# Shaping a minibinder for a periplasmic heavy metal sensor

The target is a periplasmic heavy metal sensor from Myxococcota, possibly a single domain of it.

Target sequence: MRGGRRRMLGMLFERLDTTASQEKVIAAAVDELREAMAAHRGELRRTRADVAAATRSPSFDETRLGELFARHDEALTAMRKEVVGALAKVHAVLDDRQRERLADMMEGEGFFRGFGGRGAHWEQGEGGDHWDRDERGERGERGERGERGERRSGPPWA

Starting binder: SRRERYFRYAVAFLQAIAMFLTGSPSSYEVIDILFPFLDDDADDDELERAYERYRRVRRRARR

Structure prediction before any mutation:
Amino acid sequence: MRGGRRRMLGMLFERLDTTASQEKVIAAAVDELREAMAAHRGELRRTRADVAAATRSPSFDETRLGELFARHDEALTAMRKEVVGALAKVHAVLDDRQRERLADMMEGEGFFRGFGGRGAHWEQGEGGDHWDRDERGERGERGERGERGERRSGPPWA
Amino acid sequence: SRRERYFRYAVAFLQAIAMFLTGSPSSYEVIDILFPFLDDDADDDELERAYERYRRVRRRARR
């Protein structure tokens, strides 16, 4: 079923409590990142083929392999720079609370466990997963969907 | 549940971003995790395979 990225981002947006304006910026940043990283992925594939060709050659050219590895490293560095750029765009549109939630998701499954698991270490309360007990969006029954996004209130499946 | 599934994918995507930026573990494996999550046309099977790669990489890194 296509559209998995959209559904994944939808859960991220629900977790961050983003506005439609923020979601538009974040989705654009993700799409731009996909495009930029795809441009470098081909270079990594070519580097592998060139190493194989050098290995097949009866005369092993270390200088040429060094140049190939340098291009490979440049492609990886460029991809990392693109990721940092995308993160910067996301960071710029989020508020402090949203940034904190995003950071917690990046650090580990602590939020994941508290959201769908049993450990509630992020709360330090007792008995655990206060997110789940609160009417927070984890309720498939959607509690306050009406305030957040209209399509949350009723679409059978969208 | 479906909501839990896609939430797990969002977490895996964000953690793969962090792994890629740190350069550990292997960048090749992390790139293969990232691309399905970046792909607007990926289907659920592609995302599940990426999630399983993330799980495997994550477990190895915790050693």

All structures and changes in binding described here are computed predictions, not measurements.

## 1. Ala10 to Met and Phe20 to Glu

With Ala10 changed to Met and Phe20 to Glu, both in the binder's first helix, the candidate scores below the starting design. Met10 fills out a faint contact with the target's Met8, Leu12 and Met105 and adds Met11. Glu20 keeps the backbone hydrogen bond to the target's Arg80 but gives up the ring's contacts with Met37 and Met79. A carboxylate probably suits this greasy patch poorly, though the two edits cannot be separated.

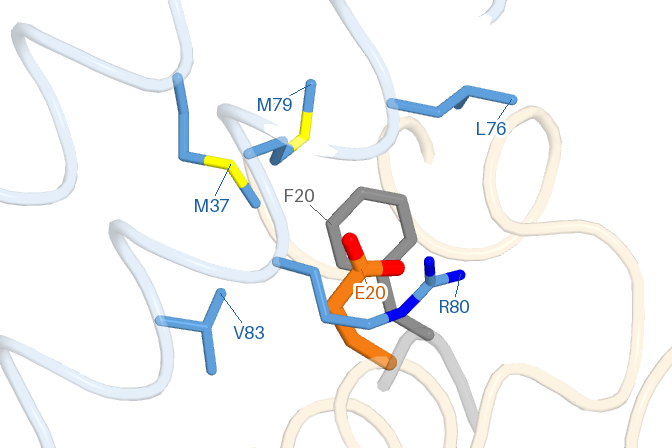
Phe20 to Glu, with the old side chain in gray, the new one in orange, and the target's Met37, Leu76, Met79, Arg80 and Val83 in blue. These views use one predicted model apiece and draw its polar contacts as dashes; the text counts only contacts that most of the models share.

## 2. Leu38 to Met

Changing Leu38 to Met, in the second helix, gives what is expected to be a stronger binder. Leucine lies against the target's Leu33 and Arg34; methionine also reaches Val30 and Met37, while preserving the backbone hydrogen bond to the target's Arg5. The longer, more flexible chain seems to fit this hydrophobic surface more fully. This candidate becomes the current lead.

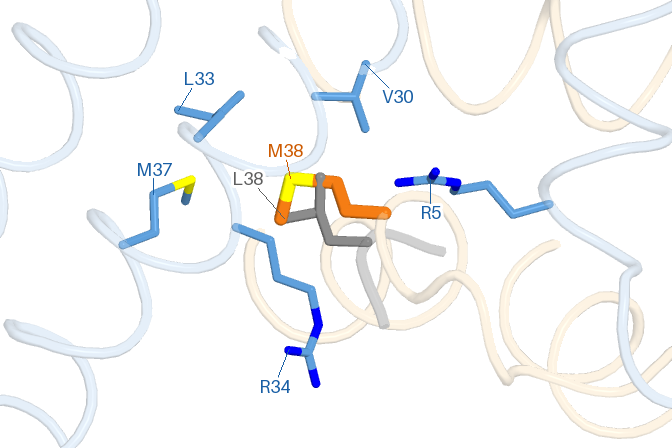
Leu38 to Met beside the target's Arg5, Val30, Leu33, Arg34 and Met37.

## 3. Leu14 to Ile and Asp39 to Leu

This candidate changes Leu14 to Ile in the first helix and Asp39 to Leu in the loop after the second, and it underperforms the current lead in silico. Ile14 still meets the target's Leu102, Met105 and Met106 and adds Leu12. Leu39, being uncharged, forfeits the salt bridge to the target's Arg34. That loss may contribute, as may a repositioning that parts the binder's Phe7 from the target's Met105.

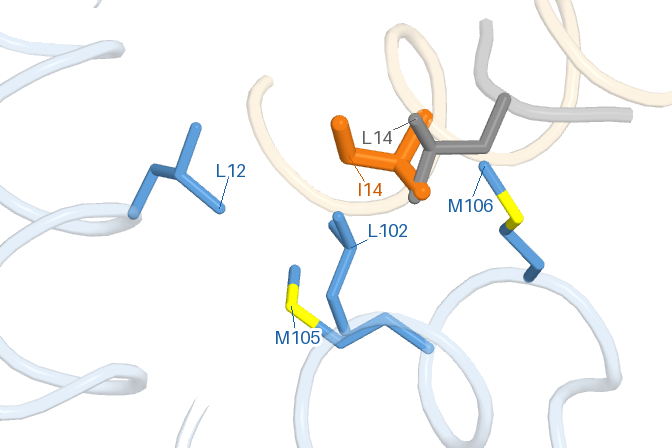
Leu14 to Ile among the target's Leu12, Leu102, Met105 and Met106.

## 4. Phe7 to Ile and Phe20 to Leu

Two first-helix edits, Phe7 to Ile and Phe20 to Leu, yield a candidate predicted to bind much more weakly. Phe7 spans the target's Met11, Arg15, Met105 and Phe111, whereas isoleucine reaches only Met11. Leu20 retains just the backbone hydrogen bond to the target's Arg80. Removing both rings at once probably leaves too little hydrophobic surface buried.

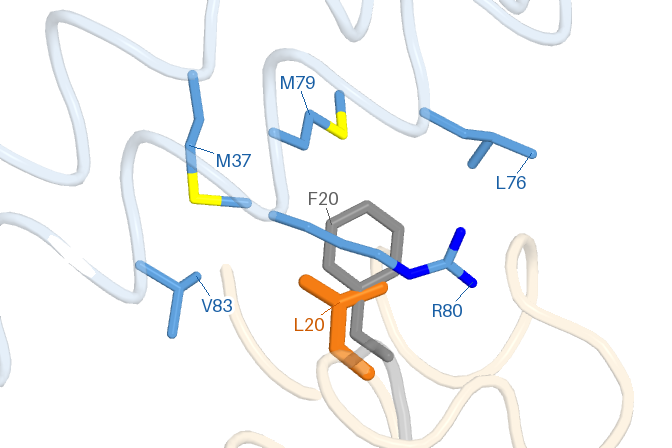
Phe20 to Leu near the target's Met37, Leu76, Met79, Arg80 and Val83.

## 5. Ser1 to Arg and Phe35 to Leu

The calculation disfavors Ser1 to Arg, at the binder's N-terminus, combined with Phe35 to Leu in the second helix. Neither residue at position 1 settles against the target. Leu35 still touches the target's Met37, Ala38 and Arg41 but falls short of Arg34, and the binder's Tyr28 loses its hydrogen bond to the target's His72. These losses may matter, but neither edit can be singled out.

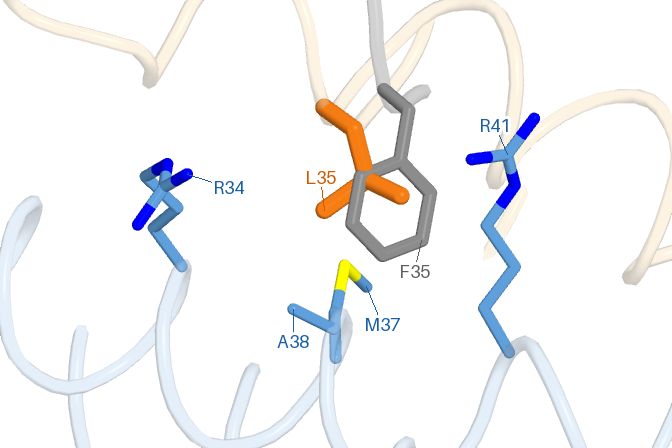
Phe35 to Leu facing the target's Arg34, Met37, Ala38 and Arg41.

## 6. Ser1 to Asn and Met38 to Leu

Ser1 to Asn together with Met38 to Leu scores below the current lead. The terminal residue again stays clear of the target, while Leu38 surrenders the target's Val30 and Met37. The binder's Ile31 and Phe35 also lose their respective contacts with the target's Arg41 and Arg34. This mirrors candidate 2 and supports methionine as the better fit.

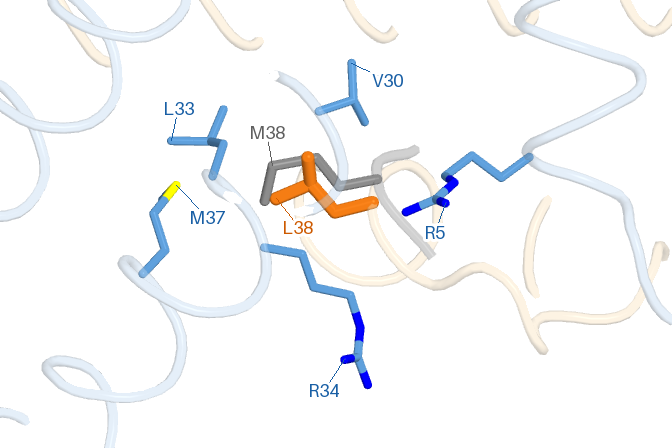
Met38 to Leu alongside the target's Arg5, Val30, Leu33, Arg34 and Met37.

## 7. Phe20 to Leu and Ser26 to Tyr

Pairing Phe20 to Leu with Ser26 to Tyr, in the loop before the second helix, gives a candidate predicted to bind more tightly. The local contacts do not explain why: Leu20 keeps only the target's Arg80, and position 26 has no lasting contact before or after. The binder sits differently, bringing its Arg8 against the target's Trp131. Since candidate 4 also carries Leu20, its large drop may owe more to losing Phe7. Both edits pass into the current lead.

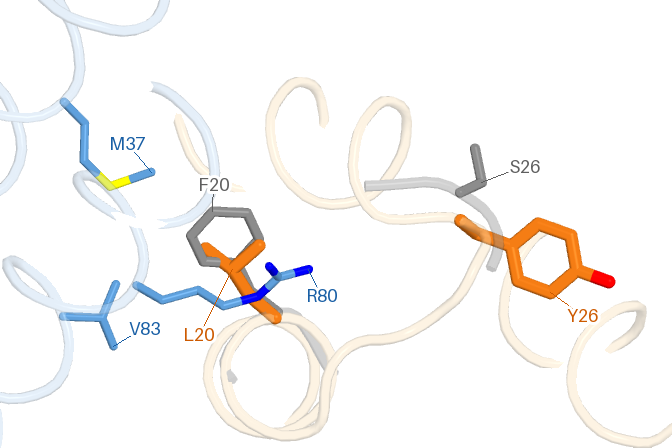
Phe20 to Leu and Ser26 to Tyr, with the old binder superimposed on the new pose and the target's Met37, Arg80 and Val83 drawn.

## 8. Leu14 to Ile and Tyr51 to Ile

Leu14 to Ile, now accompanied by Tyr51 to Ile in the third helix, is strongly disfavored by the calculation. Ile14 loses the target's Leu102, and Ile51 gives up a glancing contact with the target's Trp131. The hydrogen bonds from the binder's Tyr6 and Ser27 to the target's Arg7 and Arg80 also vanish. Both candidates with Ile14 fall behind, so branching close to the backbone may fit badly here, although each carries another edit.

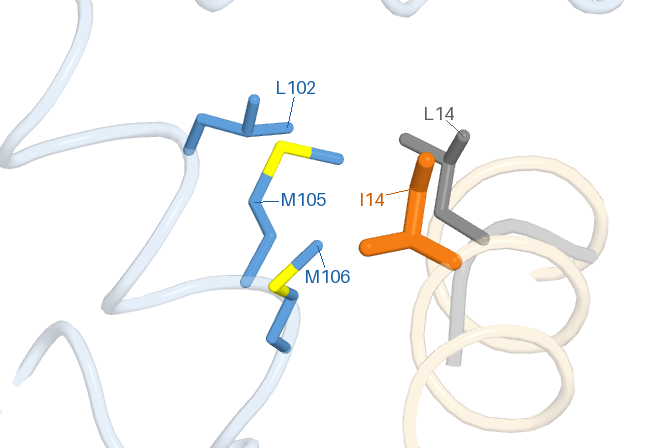
Leu14 to Ile by the target's Leu102, Met105 and Met106, with the old binder overlaid on the new pose.

## 9. Tyr6 to Thr

Replacing Tyr6 with Thr in the first helix gives what is expected to be a weaker binder. Threonine still hydrogen-bonds to the target's Arg7 and even adds Met11, so its own contacts do not account for the drop. Elsewhere, the binder's Tyr9 leaves the target's Met8, and backbone hydrogen bonds to the target's N-terminal segment rearrange. The ring may help hold that region in place.

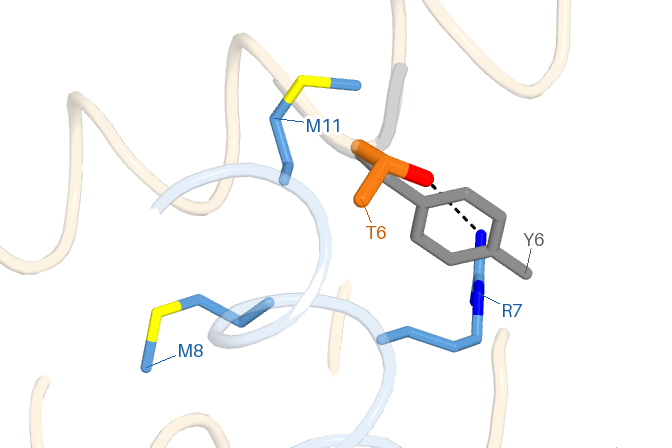
Tyr6 to Thr near the target's Arg7, Met8 and Met11, with the old binder superimposed on the new pose.

## 10. Tyr28 to His and Asp43 to Ser

Tyr28 to His in the second helix, with Asp43 to Ser in the loop before the third, outperforms the current lead in silico. The smaller ring keeps the target's Leu44 and the hydrogen bond to His72 but releases Arg48, and Ser43 only grazes the target's Met1. A possible source of the gain lies elsewhere: as the binder resettles, its Gln15 hydrogen-bonds to the backbone of the target's Met106 and its Leu21 meets the target's Arg80. Both edits are carried forward, with the credit unresolved.

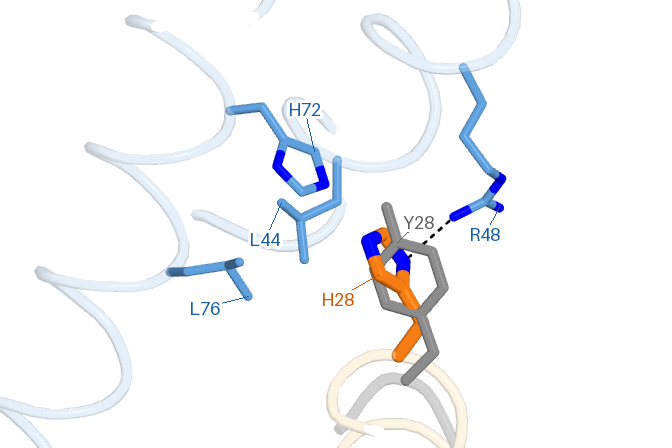
Tyr28 to His beside the target's Leu44, Arg48, His72 and Leu76.

## 11. Tyr9 to Trp and Phe35 to Leu

With Tyr9 changed to Trp in the first helix and Phe35 to Leu, the candidate scores about level with the current lead, which stays. The larger Trp9 keeps the target's Met8 and adds Gly4, while Leu35 again loses the target's Arg34. The effects may cancel, or both may be small.

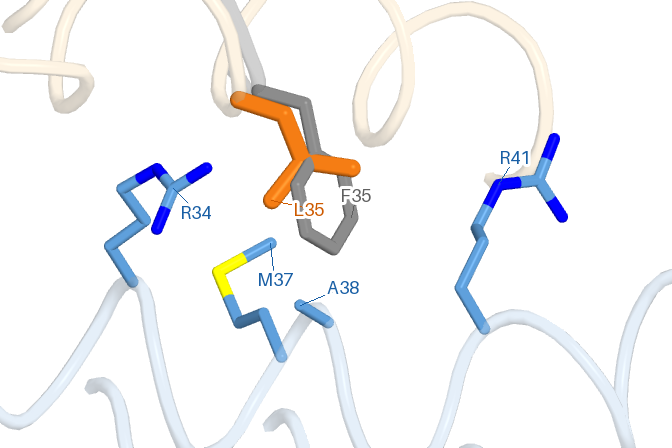
Phe35 to Leu against the target's Arg34, Met37, Ala38 and Arg41.

## 12. Val11 to Ala and Asp40 to Pro

Val11 to Ala in the first helix and Asp40 to Pro in the second loop leave predicted binding essentially unchanged, and neither is kept. Position 11 only brushes the target's Met105 either way. Pro40 cannot form aspartate's salt bridge with the target's Arg5 but rests against Arg5 and Arg34, suggesting that this bridge is replaceable.

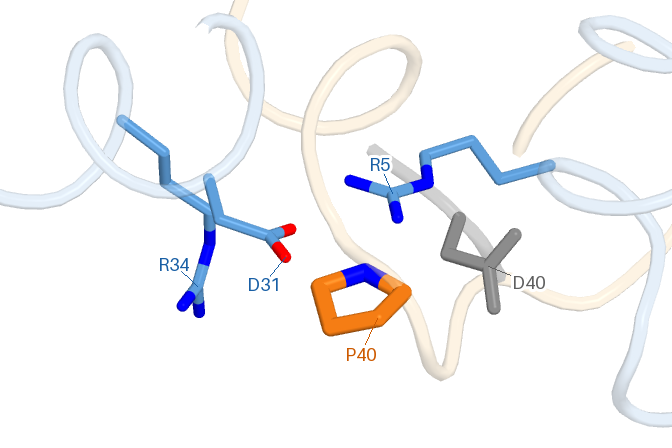
Asp40 to Pro near the target's Arg5, Asp31 and Arg34.

## 13. Leu20 to Lys and Asp41 to Leu

The candidate with Leu20 to Lys and, in the second loop, Asp41 to Leu scores far below the current lead. It cannot be placed reliably on the target, so its contacts are unknown. Lysine would bring positive charge beside the target's Arg80, and leucine removes an acid lying near the target's Arg2. Either could be unfavorable.

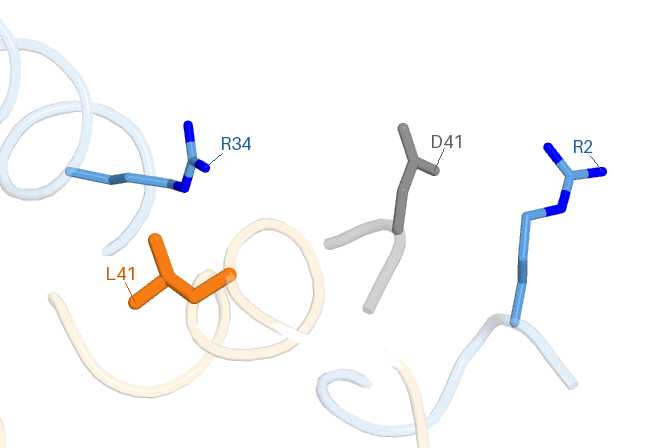
Asp41 to Leu, with the variant superimposed on the earlier design's pose and the target's Arg2 and Arg34 drawn.

## 14. Arg5 to Glu and Ala42 to Met

Changing the binder's Arg5 to Glu in the first helix and Ala42 to Met in the second loop is predicted to weaken binding. Position 5 has no persistent contact in either form, and Met42 keeps the backbone hydrogen bond to the target's Gly4. The binder's Gln15 loses its bond to the target's Met106 backbone, but that also happens in candidates 11 and 12 without penalty, so the cause is unclear.

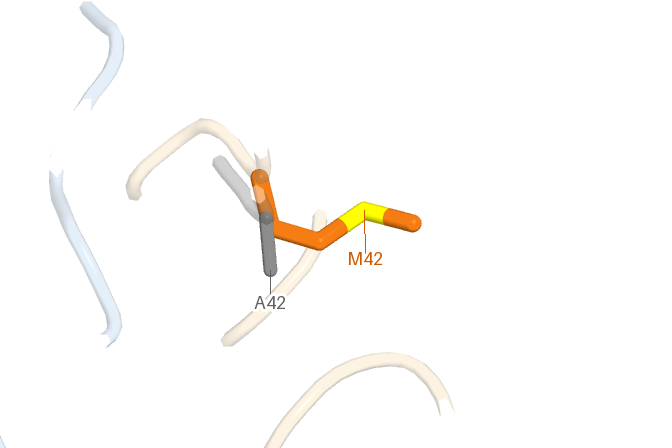
Ala42 to Met, with no target residue near enough to be drawn.

## 15. Arg3 to Phe and Met38 to Ser

Arg3 to Phe in the first helix, plus Met38 to Ser, underperforms in silico. Phe3 still touches the target's Met11 but cannot make the salt bridge to Glu14. The short, polar Ser38 abandons the target's Val30, Leu33 and Met37. Both losses are plausible causes, and the second agrees with the earlier preference for methionine.

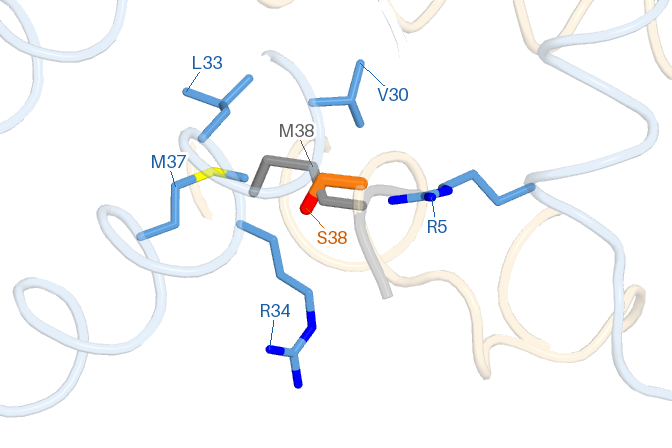
Met38 to Ser facing the target's Arg5, Val30, Leu33, Arg34 and Met37.

## 16. Tyr9 to Ile and Asp40 to Glu

The calculation shows no clear preference when Tyr9 becomes Ile and Asp40 becomes Glu, so the current lead stands. Ile9 maintains the contact with the target's Met8, which apparently needs no ring. Glu40 loses the salt bridge to the target's Arg5 and approaches the like-charged Asp31, at little evident net cost.

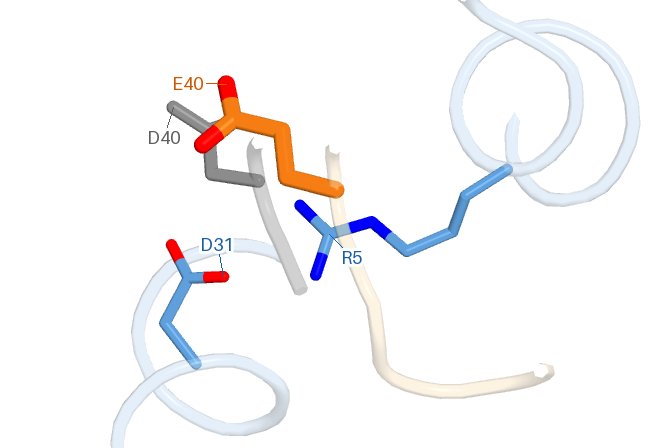
Asp40 to Glu with the target's Arg5 and Asp31.

## 17. Ser27 to Thr

Ser27 to Thr, in the second helix, scores about the same and is not adopted. Serine touches the target's Leu76 and hydrogen-bonds to Arg80, whereas threonine only skims both. That hydrogen bond therefore seems to contribute little on its own.

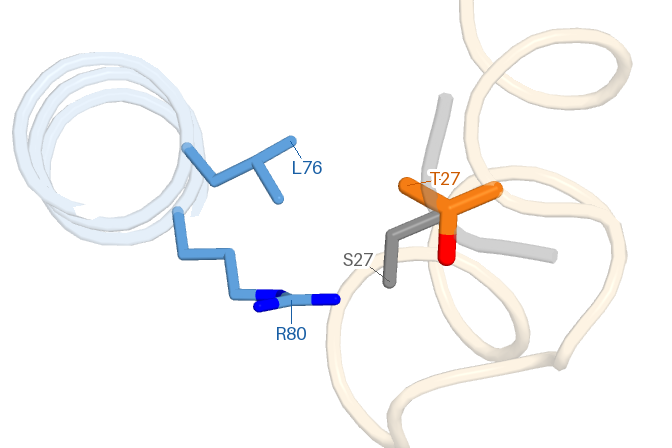
Ser27 to Thr next to the target's Leu76 and Arg80.

## 18. Leu20 to Met and Ala42 to Val

Leu20 to Met with Ala42 to Val is expected to bind about as tightly as the current lead, which is retained. Met20 adds the target's Met79, and Val42 gains contacts along the target's Gly3, Gly4 and Arg5. These gains may be offset as the binder's Leu21 leaves the target's Arg80 and Gln15 loses its bonds to the target's backbone.

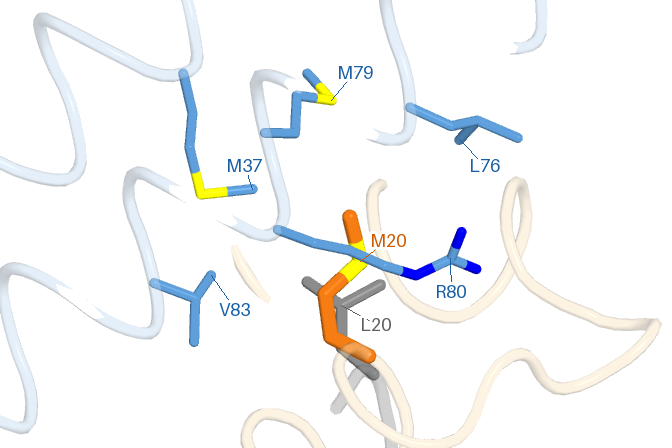
Leu20 to Met among the target's Met37, Leu76, Met79, Arg80 and Val83.

## 19. Glu48 to Lys

Changing Glu48 to Lys in the third helix makes no appreciable difference in silico and is not kept. Neither side chain engages the target consistently, which probably explains why reversing the charge is tolerated.

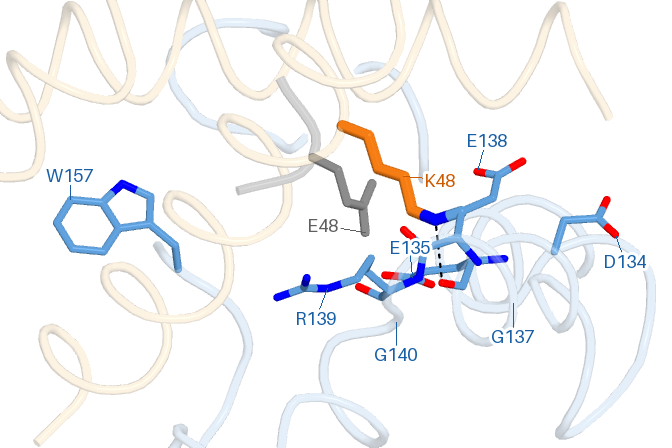
Glu48 to Lys, with target residues including Asp134, Glu135, Glu138 and Arg139.

## The resulting design

The best design is candidate 10, carrying Phe20 to Leu, Ser26 to Tyr, Tyr28 to His, Leu38 to Met and Asp43 to Ser. It scores far above the starting design, and its interface is predicted with confidence.

Final binder: SRRERYFRYAVAFLQAIAMLLTGSPYSHEVIDILFPFMDDDASDDELERAYERYRRVRRRARR

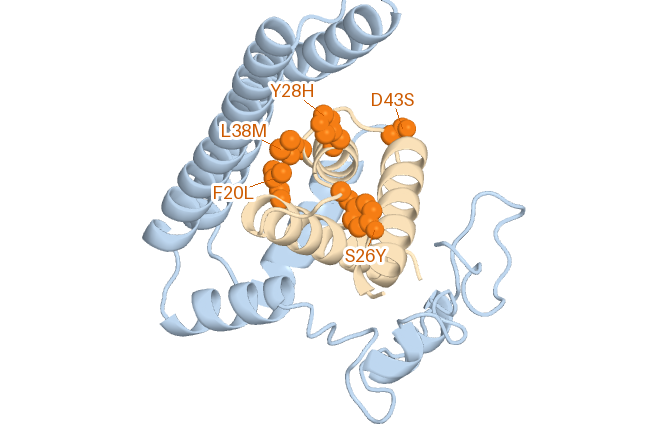
The whole final complex, with the target in pale blue, the binder in pale orange and the side chains that differ from the start as orange spheres.

## What this target wants from a binder

The predictions favor hydrophobic side chains from the binder's first two helices laid against the target's methionine-rich surface. The clearest preference is for a long, flexible methionine at position 38, reaching the target's Val30, Leu33 and Met37; leucine scores lower, as does the candidate with serine. Tyrosine is favored over threonine at position 6, beside the target's Arg7. Paired edits suggest keeping an aromatic ring at 7, by the target's Met11 and Phe111, and leucine at 14, by its Leu102, Met105 and Met106. Position 20 accommodates leucine or methionine, while both candidates with a charge there fall behind.

Among the polar contacts, the favored design has histidine at 28 bonded to the target's His72, and salt bridges from the binder's Arg3, Asp32 and Asp39 to the target's Glu14, Arg41 and Arg34, respectively, though none is tested in isolation. Binder positions 9, 11, 27, 40 and 48 appear tolerant of the edits tried. The calculations argue against shrinking the side chains at 6, 7 and 38, placing isoleucine at 14, or introducing charge at 20.